# Nanobody substitutions against a bacterial DUF2185 protein

The target is a bacterial DUF2185 domain-containing protein: MSLFNLFGKGKNDQNKPEFKFNDPENKAVFTCNHVVDEKCPILYASHDTDGDWQFLCGGNDHTEENAKLISLKNAVELDNTLNELFEMPIGVGAERNGIGGKWEPFRL

The starting nanobody, numbered sequentially along its chain: QLQLVESGGGLVQAGGSMRLSCAASGSISAALFGWHRQAPGKQRELVAAIGPSFLYVDDSVKGRFTISRDNTKNTVYLQMNSLKVEDTAVYYCARIQLGREGPNYWGQGTQVTVSS

In silico complex, binder last:
Amino acid sequence: MSLFNLFGKGKNDQNKPEFKFNDPENKAVFTCNHVVDEKCPILYASHDTDGDWQFLCGGNDHTEENAKLISLKNAVELDNTLNELFEMPIGVGAERNGIGGKWEPFRL
Amino acid sequence: QLQLVESGGGLVQAGGSMRLSCAASGSISAALFGWHRQAPGKQRELVAAIGPSFLYVDDSVKGRFTISRDNTKNTVYLQMNSLKVEDTAVYYCARIQLGREGPNYWGQGTQVTVSS
């Protein structure tokens, strides 16, 4: 039992979310109060030509009053499926219908 | 077709101060603006942002840089104090667009060079 216990403990550190982005963990990224305060799912992402990321809910009412800034690490902690976008190039966005759904890319 | 023009950059000694200005061709009320910088060989990074109900300053410059705006002059400012050599970069002003509103508006940039 000792080898299996050591094997399982050493290989499974699920308490620390994986971070796949090449950007620094402390990079500020834009989101909306719906995600941060209301816990709405992140259904829209963009990687702007300036290198900024946005991660927004699926609503259509995103204004400057809704805007929030969080770290990229915090965004991934809110939803680790954002890691699927780690290779999304600048100038591209993506949308999905729900968490765990397929990201559908579009050019910005 | 909003236009943004940065000014106020130049050469400054470490420990010095400088104020950058971003003049907009239209109203800046209820708008989200950011100051970004790009050092040689690095990616552009957000340094500070200001919106109708929030204010952000990156940890690397917190306590040294202050973003502000004057709606009557349609101008956004970046006050930079206690400058360090690592603050050397081209500084860009941006009007930030969220979601499907379209791309950001950018100024042409202003060079800030901090000498030791």
């Amino acid at each position: 039992m000792s080898l299996f216990n050591l094997f399982g403990k050493g290989k499974n550190d699920q308490n620390k979310p994986e971070f796949k982005f090449n950007d620094p963990e402390n990079k500020a990224v834009f989101t909306c109060n719906h995600v941060v305060d209301e816990k709405c799912p992140i259904l829209y992402a963009s990687h702007d030509t300036d290198g900024d990321w946005q991660f927004l809910c699926g609503g259509n009412d995103h204004t400057e009053e809704n805007a929030k800034l969080i770290s990229l690490k915090n965004a991934v902690e809110l939803d680790n499926t954002l890691n699927e976008l780690f290779e999304m190039p600048i100038g591209v966005g993506a949308e999905r219908n729900g968490i765990g759904g397929k990201w559908e890319p579009f050019r910005l | 077709q909003l236009q943004l023009v940065e000014s106020g950059g130049g050469l400054v000694q470490a420990g010095g101060s400088m104020r950058l200005s971003c003049a907009a061709s239209g109203s800046i009320s209820a708008a989200l603006f950011g100051w970004h910088r790009q050092a040689p060989g690095k990616q552009r990074e957000l340094v500070a942002a200001i919106g109708p109900s929030f204010l952000y300053v990156d940890d690397s410059v917190k306590g040294r840089f202050t973003i502000s705006r004057d709606n009557t002059k349609n101008t956004v400012y970046l006050q930079m104090n206690s400058l360090k050599v690592e603050d050397t970069a081209v500084y860009y002003c941006a009007r930030i667009q969220l979601g499907r509103e379209g791309p950001n508006y950018w100024g042409q940039g202003t060079q800030v060079t901090v000498s030791s």

All structures and binding effects described here come from computation rather than experiment.

## Ser53 to Ala, Tyr56 to Lys

The starting nanobody is our first template. In its CDR2, Ser53 grazes target Glu65, and Tyr56 lies against target Ala28 and Leu69. The candidate with Ala53 and Lys56 ranks lower. Lysine keeps Leu69 but loses Ala28, so the ring probably covers this nonpolar patch better.

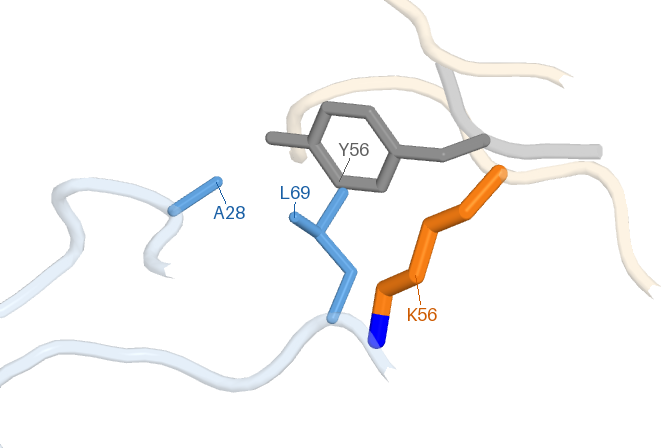
Tyr56 to Lys beside target Ala28 and Leu69, with the old side chain gray, the new orange and target residues blue. Each close-up shows one of several predicted models, with close polar atoms joined by dashes; a bond that most other predictions lack is treated as absent in the text.

## Leu32 to Tyr, Leu98 to Ser

Both leucines touch target Phe30, with Leu32 in CDR1 also reaching target Glu64 and Leu98 in CDR3 target Ala67. Replacing them is predicted to be severely damaging. No reliable complex emerges; crowding at 32 or lost hydrophobic surface at 98 could be responsible.

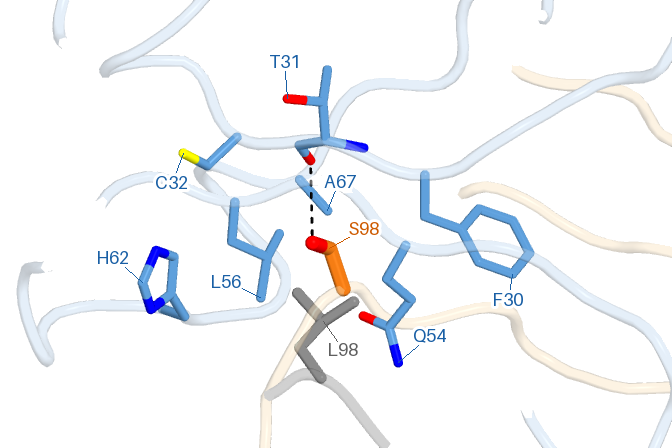
Leu98 to Ser, with target Phe30, His62 and Ala67.

## Phe33 to Met, Leu98 to Tyr

Phe33 in CDR1 makes no consistent target contact, while Leu98 rests on target Phe30 and Ala67. This candidate far outperforms the template in silico and replaces it. Tyr98 meets target His62, Thr63, Glu64 and Ala67 and hydrogen-bonds to target Asn66. Those contacts are tempting to credit, but Met33 arrives with them and could act indirectly.

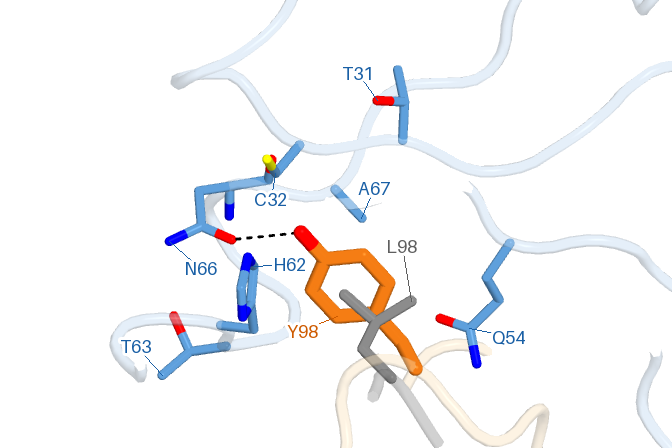
Leu98 to Tyr, with target His62, Thr63, Asn66 and Ala67.

## Arg100 to Asn, Asn104 to Thr

In CDR3, Arg100 forms a salt bridge with target Glu95, leans on target Tyr44 and hydrogen-bonds to the target backbone at Gly58 and Gly59. Asn104 hydrogen-bonds to target Asp50. The candidate ranks far lower and cannot be placed with confidence. Asparagine lacks arginine's reach and charge, a plausible cause, though Thr104 may contribute.

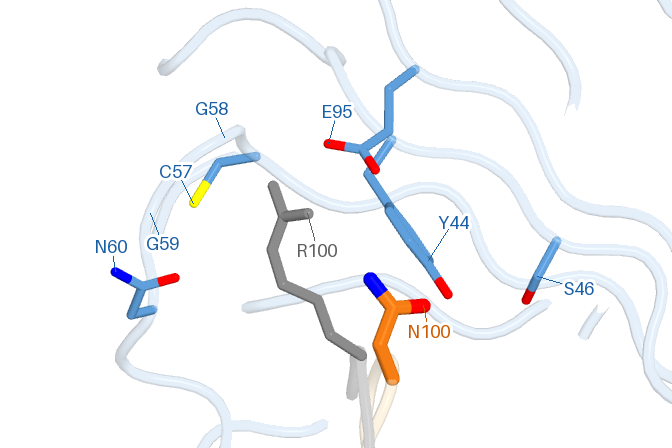
Arg100 to Asn, overlaid on the template's pose, near target Tyr44 and Glu95.

## Arg95 to His, Arg100 to Val

These CDR3 arginines pair with target Glu64 and Glu95, respectively. Without them the nanobody underperforms badly in silico. Its position on the target becomes uncertain, probably because neither replacement offers a long, positively charged side chain.

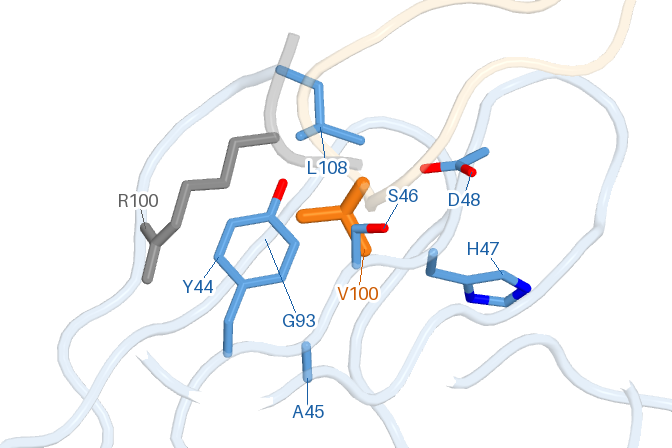
Arg100 to Val, overlaid on the template's pose, near target Tyr44 and Ser46.

## Phe54 to Val, Gln97 to Lys

Phe54 in CDR2 covers target Ala67 and Leu69, and Gln97 in CDR3 hydrogen-bonds to target Gln54. The pair of substitutions is predicted to be advantageous and is carried forward. Val54 retains Ala67, Lys97 makes a backbone hydrogen bond to Gln54, and binder Ser53 gains bonds to the target backbone at Glu64 and Ala67. Valine may let CDR2 settle closer, while lysine may suit the acidic surroundings.

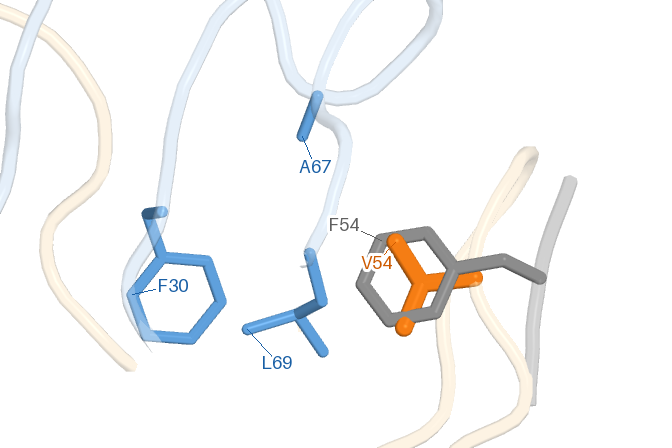
Phe54 to Val, with target Phe30, Ala67 and Leu69.

## Pro52 to Lys

Pro52 in CDR2 sits against target Glu64 and Glu65. Lysine here ranks lower. It touches Glu65 and makes a main-chain hydrogen bond with Glu64, but forms no salt bridge, and binder Ser53 loses its bonds to both glutamates' backbones. Proline's rigidity may help position that serine.

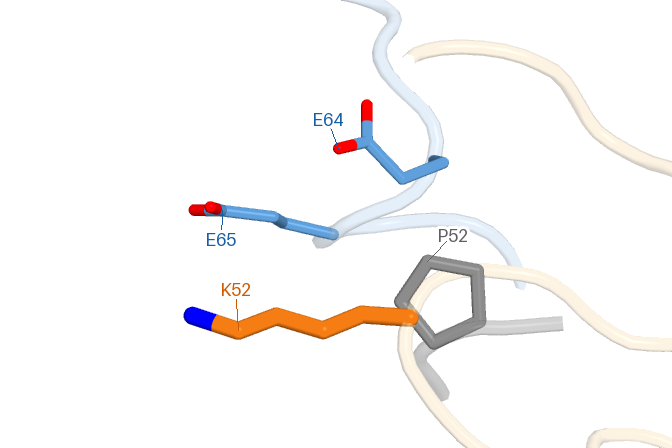
Pro52 to Lys, with target Glu64 and Glu65.

## Ile96 to Asn, Asn104 to Asp

Within CDR3, Ile96 contacts target Phe30, and Asn104 now only brushes target Thr49 and Asp50. The predicted damage from these substitutions is large. Asn96 still meets Phe30, Asp104 brings negative charge near Asp50, and framework His36 loses its hydrogen bond to target Asp52. Charge repulsion and a polar amide against an aromatic ring could both be costly.

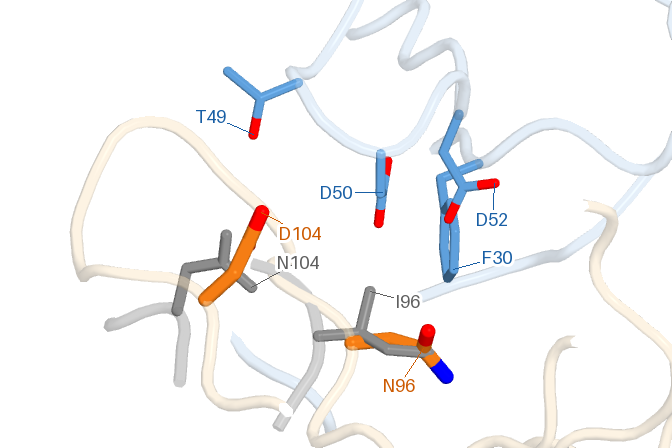
Ile96 to Asn and Asn104 to Asp, with target Phe30, Asp50 and Asp52.

## Pro52 to Asn, Ser53 to Val

Binder Pro52 abuts target Glu64 and Glu65, while Ser53 hydrogen-bonds to their backbones and that of target Ala67. The candidate underperforms in silico. Asn52 hardly reaches the glutamates, Val53 has no consistent contact, and binder Arg95 loses its salt bridge. Removing both the rigid ring and the hydroxyl probably loosens CDR2.

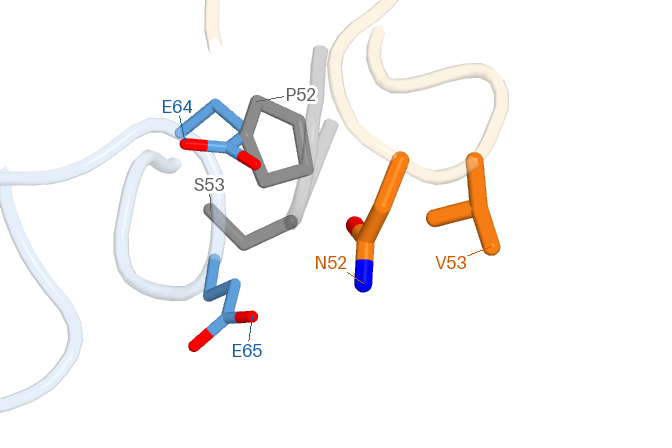
Pro52 to Asn and Ser53 to Val near target Glu64 and Glu65, with the template overlaid on the new pose.

## Arg95 to Lys, Tyr98 to Phe

Binder Arg95 pairs with target Glu64; Tyr98 nestles among target Leu56, His62 and Ala67 and hydrogen-bonds to target Asn66. These conservative substitutions rank lower. Phe98 packs extensively but lacks the hydrogen bonds, and Lys95 has no stable partner. The shorter lysine's failure to keep the salt bridge is a likely cost.

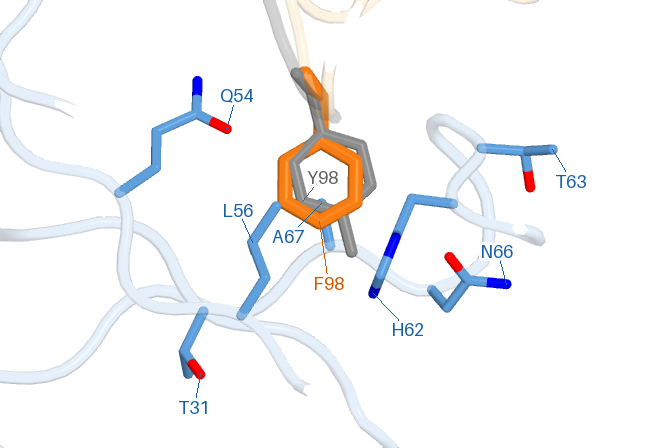
Tyr98 to Phe, with target Leu56, His62, Asn66 and Ala67.

## Ala31 to Asn

Ala31 in CDR1 just skims target Glu64. Asparagine is predicted to be damaging. Its contact is equally marginal, and binder Lys97 even gains a salt bridge to target Asp48, so the contacts do not explain the result.

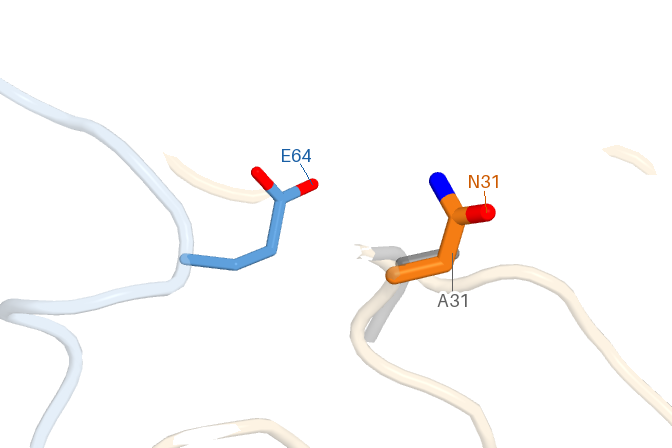
Ala31 to Asn, with target Glu64.

## Lys97 to Asn, Tyr98 to Leu

Binder Lys97 has a backbone hydrogen bond to target Gln54, and Tyr98 lies along the target stretch from His62 to Ala67. This combination ranks below the template. Asn97 keeps the backbone bond, while Leu98 touches only target Phe30 and Ala67. Either lost charge or reduced packing could account for this comparison.

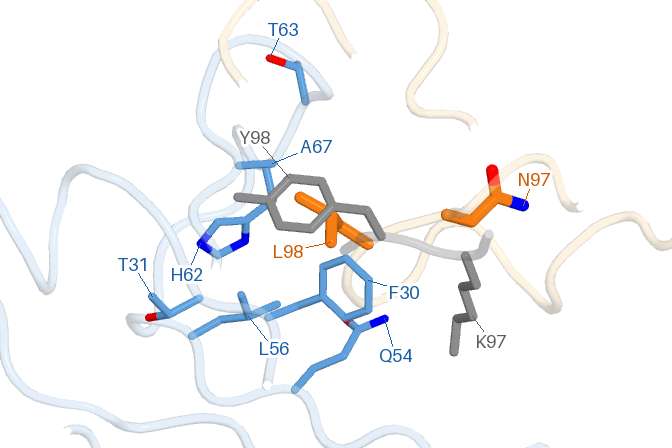
Lys97 to Asn and Tyr98 to Leu, with target Phe30, Gln54 and Ala67.

## Lys97 to Tyr, Tyr98 to Leu

Again the substitutions remove Lys97, bonded to target Gln54, and Tyr98, bonded to target Asn66. They are predicted to be tolerated, ranking about level, and the template stays. Tyr97 preserves the backbone bond, and Leu98 reaches target Phe30, His62 and Ala67. The bonds to Asn66 appear dispensable, although opposing effects could be cancelling.

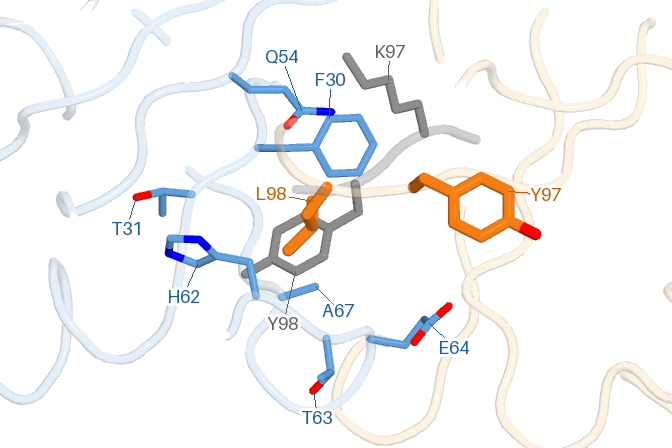
Lys97 to Tyr and Tyr98 to Leu, with target Phe30, Gln54, His62 and Ala67.

## Arg95 to Glu, Gly99 to Ala

In CDR3, Arg95 bridges to target Glu64, and Gly99 makes a backbone hydrogen bond to target Gln54. In silico, the candidate underperforms by a wide margin. Ala99 keeps that bond and touches target His62, but binder Glu95 disengages and binder Glu101 ends up near target Glu64. Charge reversal is the likelier cause, though alanine could also restrict the loop.

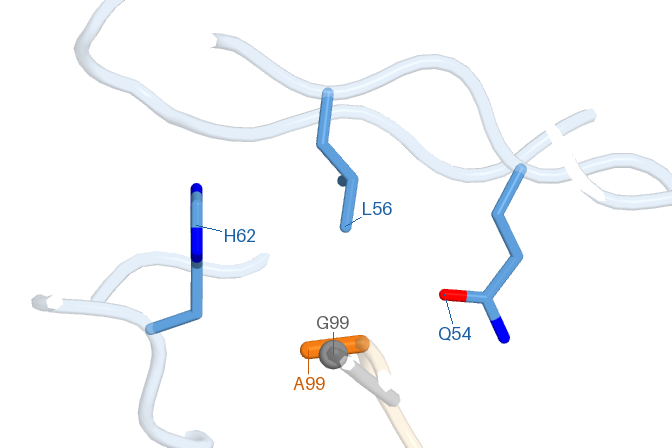
Gly99 to Ala, with target Gln54, Leu56 and His62.

## Tyr98 to Leu

Binder Tyr98 contacts target Leu56, His62, Thr63, Glu64, Asn66 and Ala67. Restoring leucine alone ranks higher and gives a new template. Leu98 touches just His62 and Ala67, but binder Leu32 gains a backbone hydrogen bond to Glu64, binder Arg95 packs against that glutamate, and binder Val54 reaches target Leu69. The smaller residue may let its neighbours seat better.

With Leu98 held constant, Lys97 therefore looks preferable to asparagine or tyrosine. The earlier gain alongside Tyr98 may also owe much to Met33, although the background has since changed.

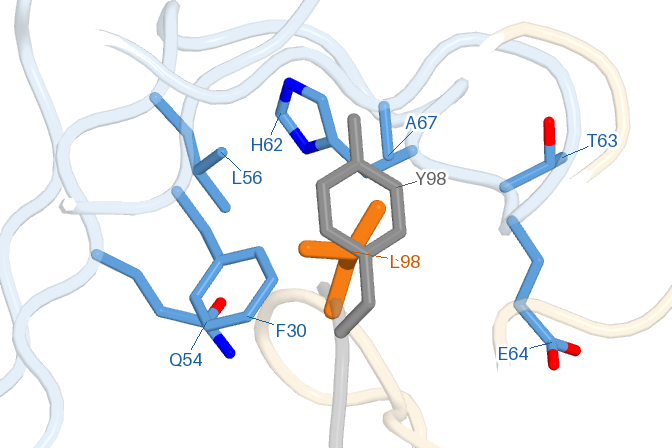
Tyr98 to Leu, with target His62, Glu64 and Ala67.

## Leu32 to Thr, Val54 to Leu

Binder Leu32 lies against target Phe30 and Glu64, and Val54 against target Ala67 and Leu69. The candidate ranks lower. Thr32 hydrogen-bonds to Glu64 and touches Ala67 but leaves Phe30, while Leu54 adds target Lys68. Lost cover on Phe30, or extra bulk at 54, may outweigh the new contacts.

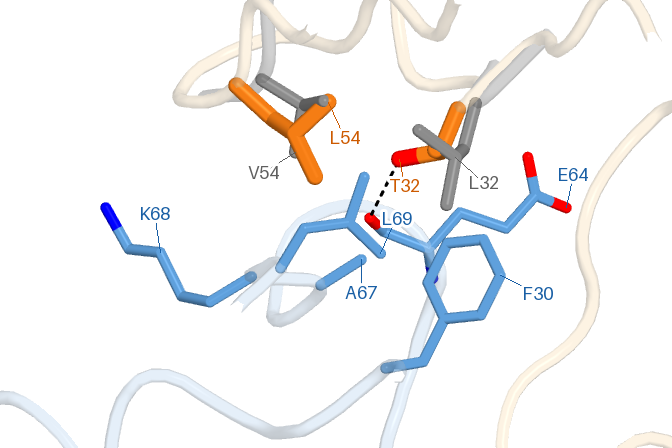
Leu32 to Thr and Val54 to Leu, with target Phe30, Glu64, Ala67, Lys68 and Leu69.

## Phe33 to Met, Phe54 to Val and Gln97 to Lys together

The best design of the series is: QLQLVESGGGLVQAGGSMRLSCAASGSISAALMGWHRQAPGKQRELVAAIGPSVLYVDDSVKGRFTISRDNTKNTVYLQMNSLKVEDTAVYYCARIKLGREGPNYWGQGTQVTVSS

It carries these three substitutions and ranks far above the start, with a confidently predicted interface in which binder Arg95 and Lys97 both form salt bridges to target Glu64.

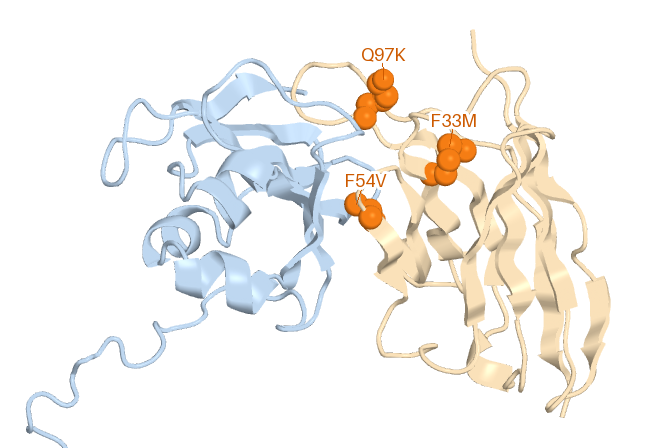
The final complex, with the target pale blue, the binder pale orange and the substituted side chains as orange spheres.

## What this target wants from a binder

The predictions favor a positively charged CDR3, with Arg95 and Lys97 facing target Glu64 and Arg100 facing target Glu95. They also favor hydrophobic cover: binder Leu32, Leu46 and Ile96 on target Phe30, Leu98 on target His62 and Ala67, and compact Val54 with aromatic Tyr56 around target Leu69. Binder Pro52 and Ser53 appear to hold CDR2 against the target backbone, and neutral Asn104 suits target Asp50. Binder Met33 is worth keeping, though its role is unexplained.

The modelled results argue against removing the arginines, placing acids at binder positions 95 or 104, making 32 or 96 polar, or replacing Pro52. Most of these preferences rest on paired substitutions, so individual assignments remain inferences. Position 98, tested alone, shows that a side chain with more contacts need not rank higher.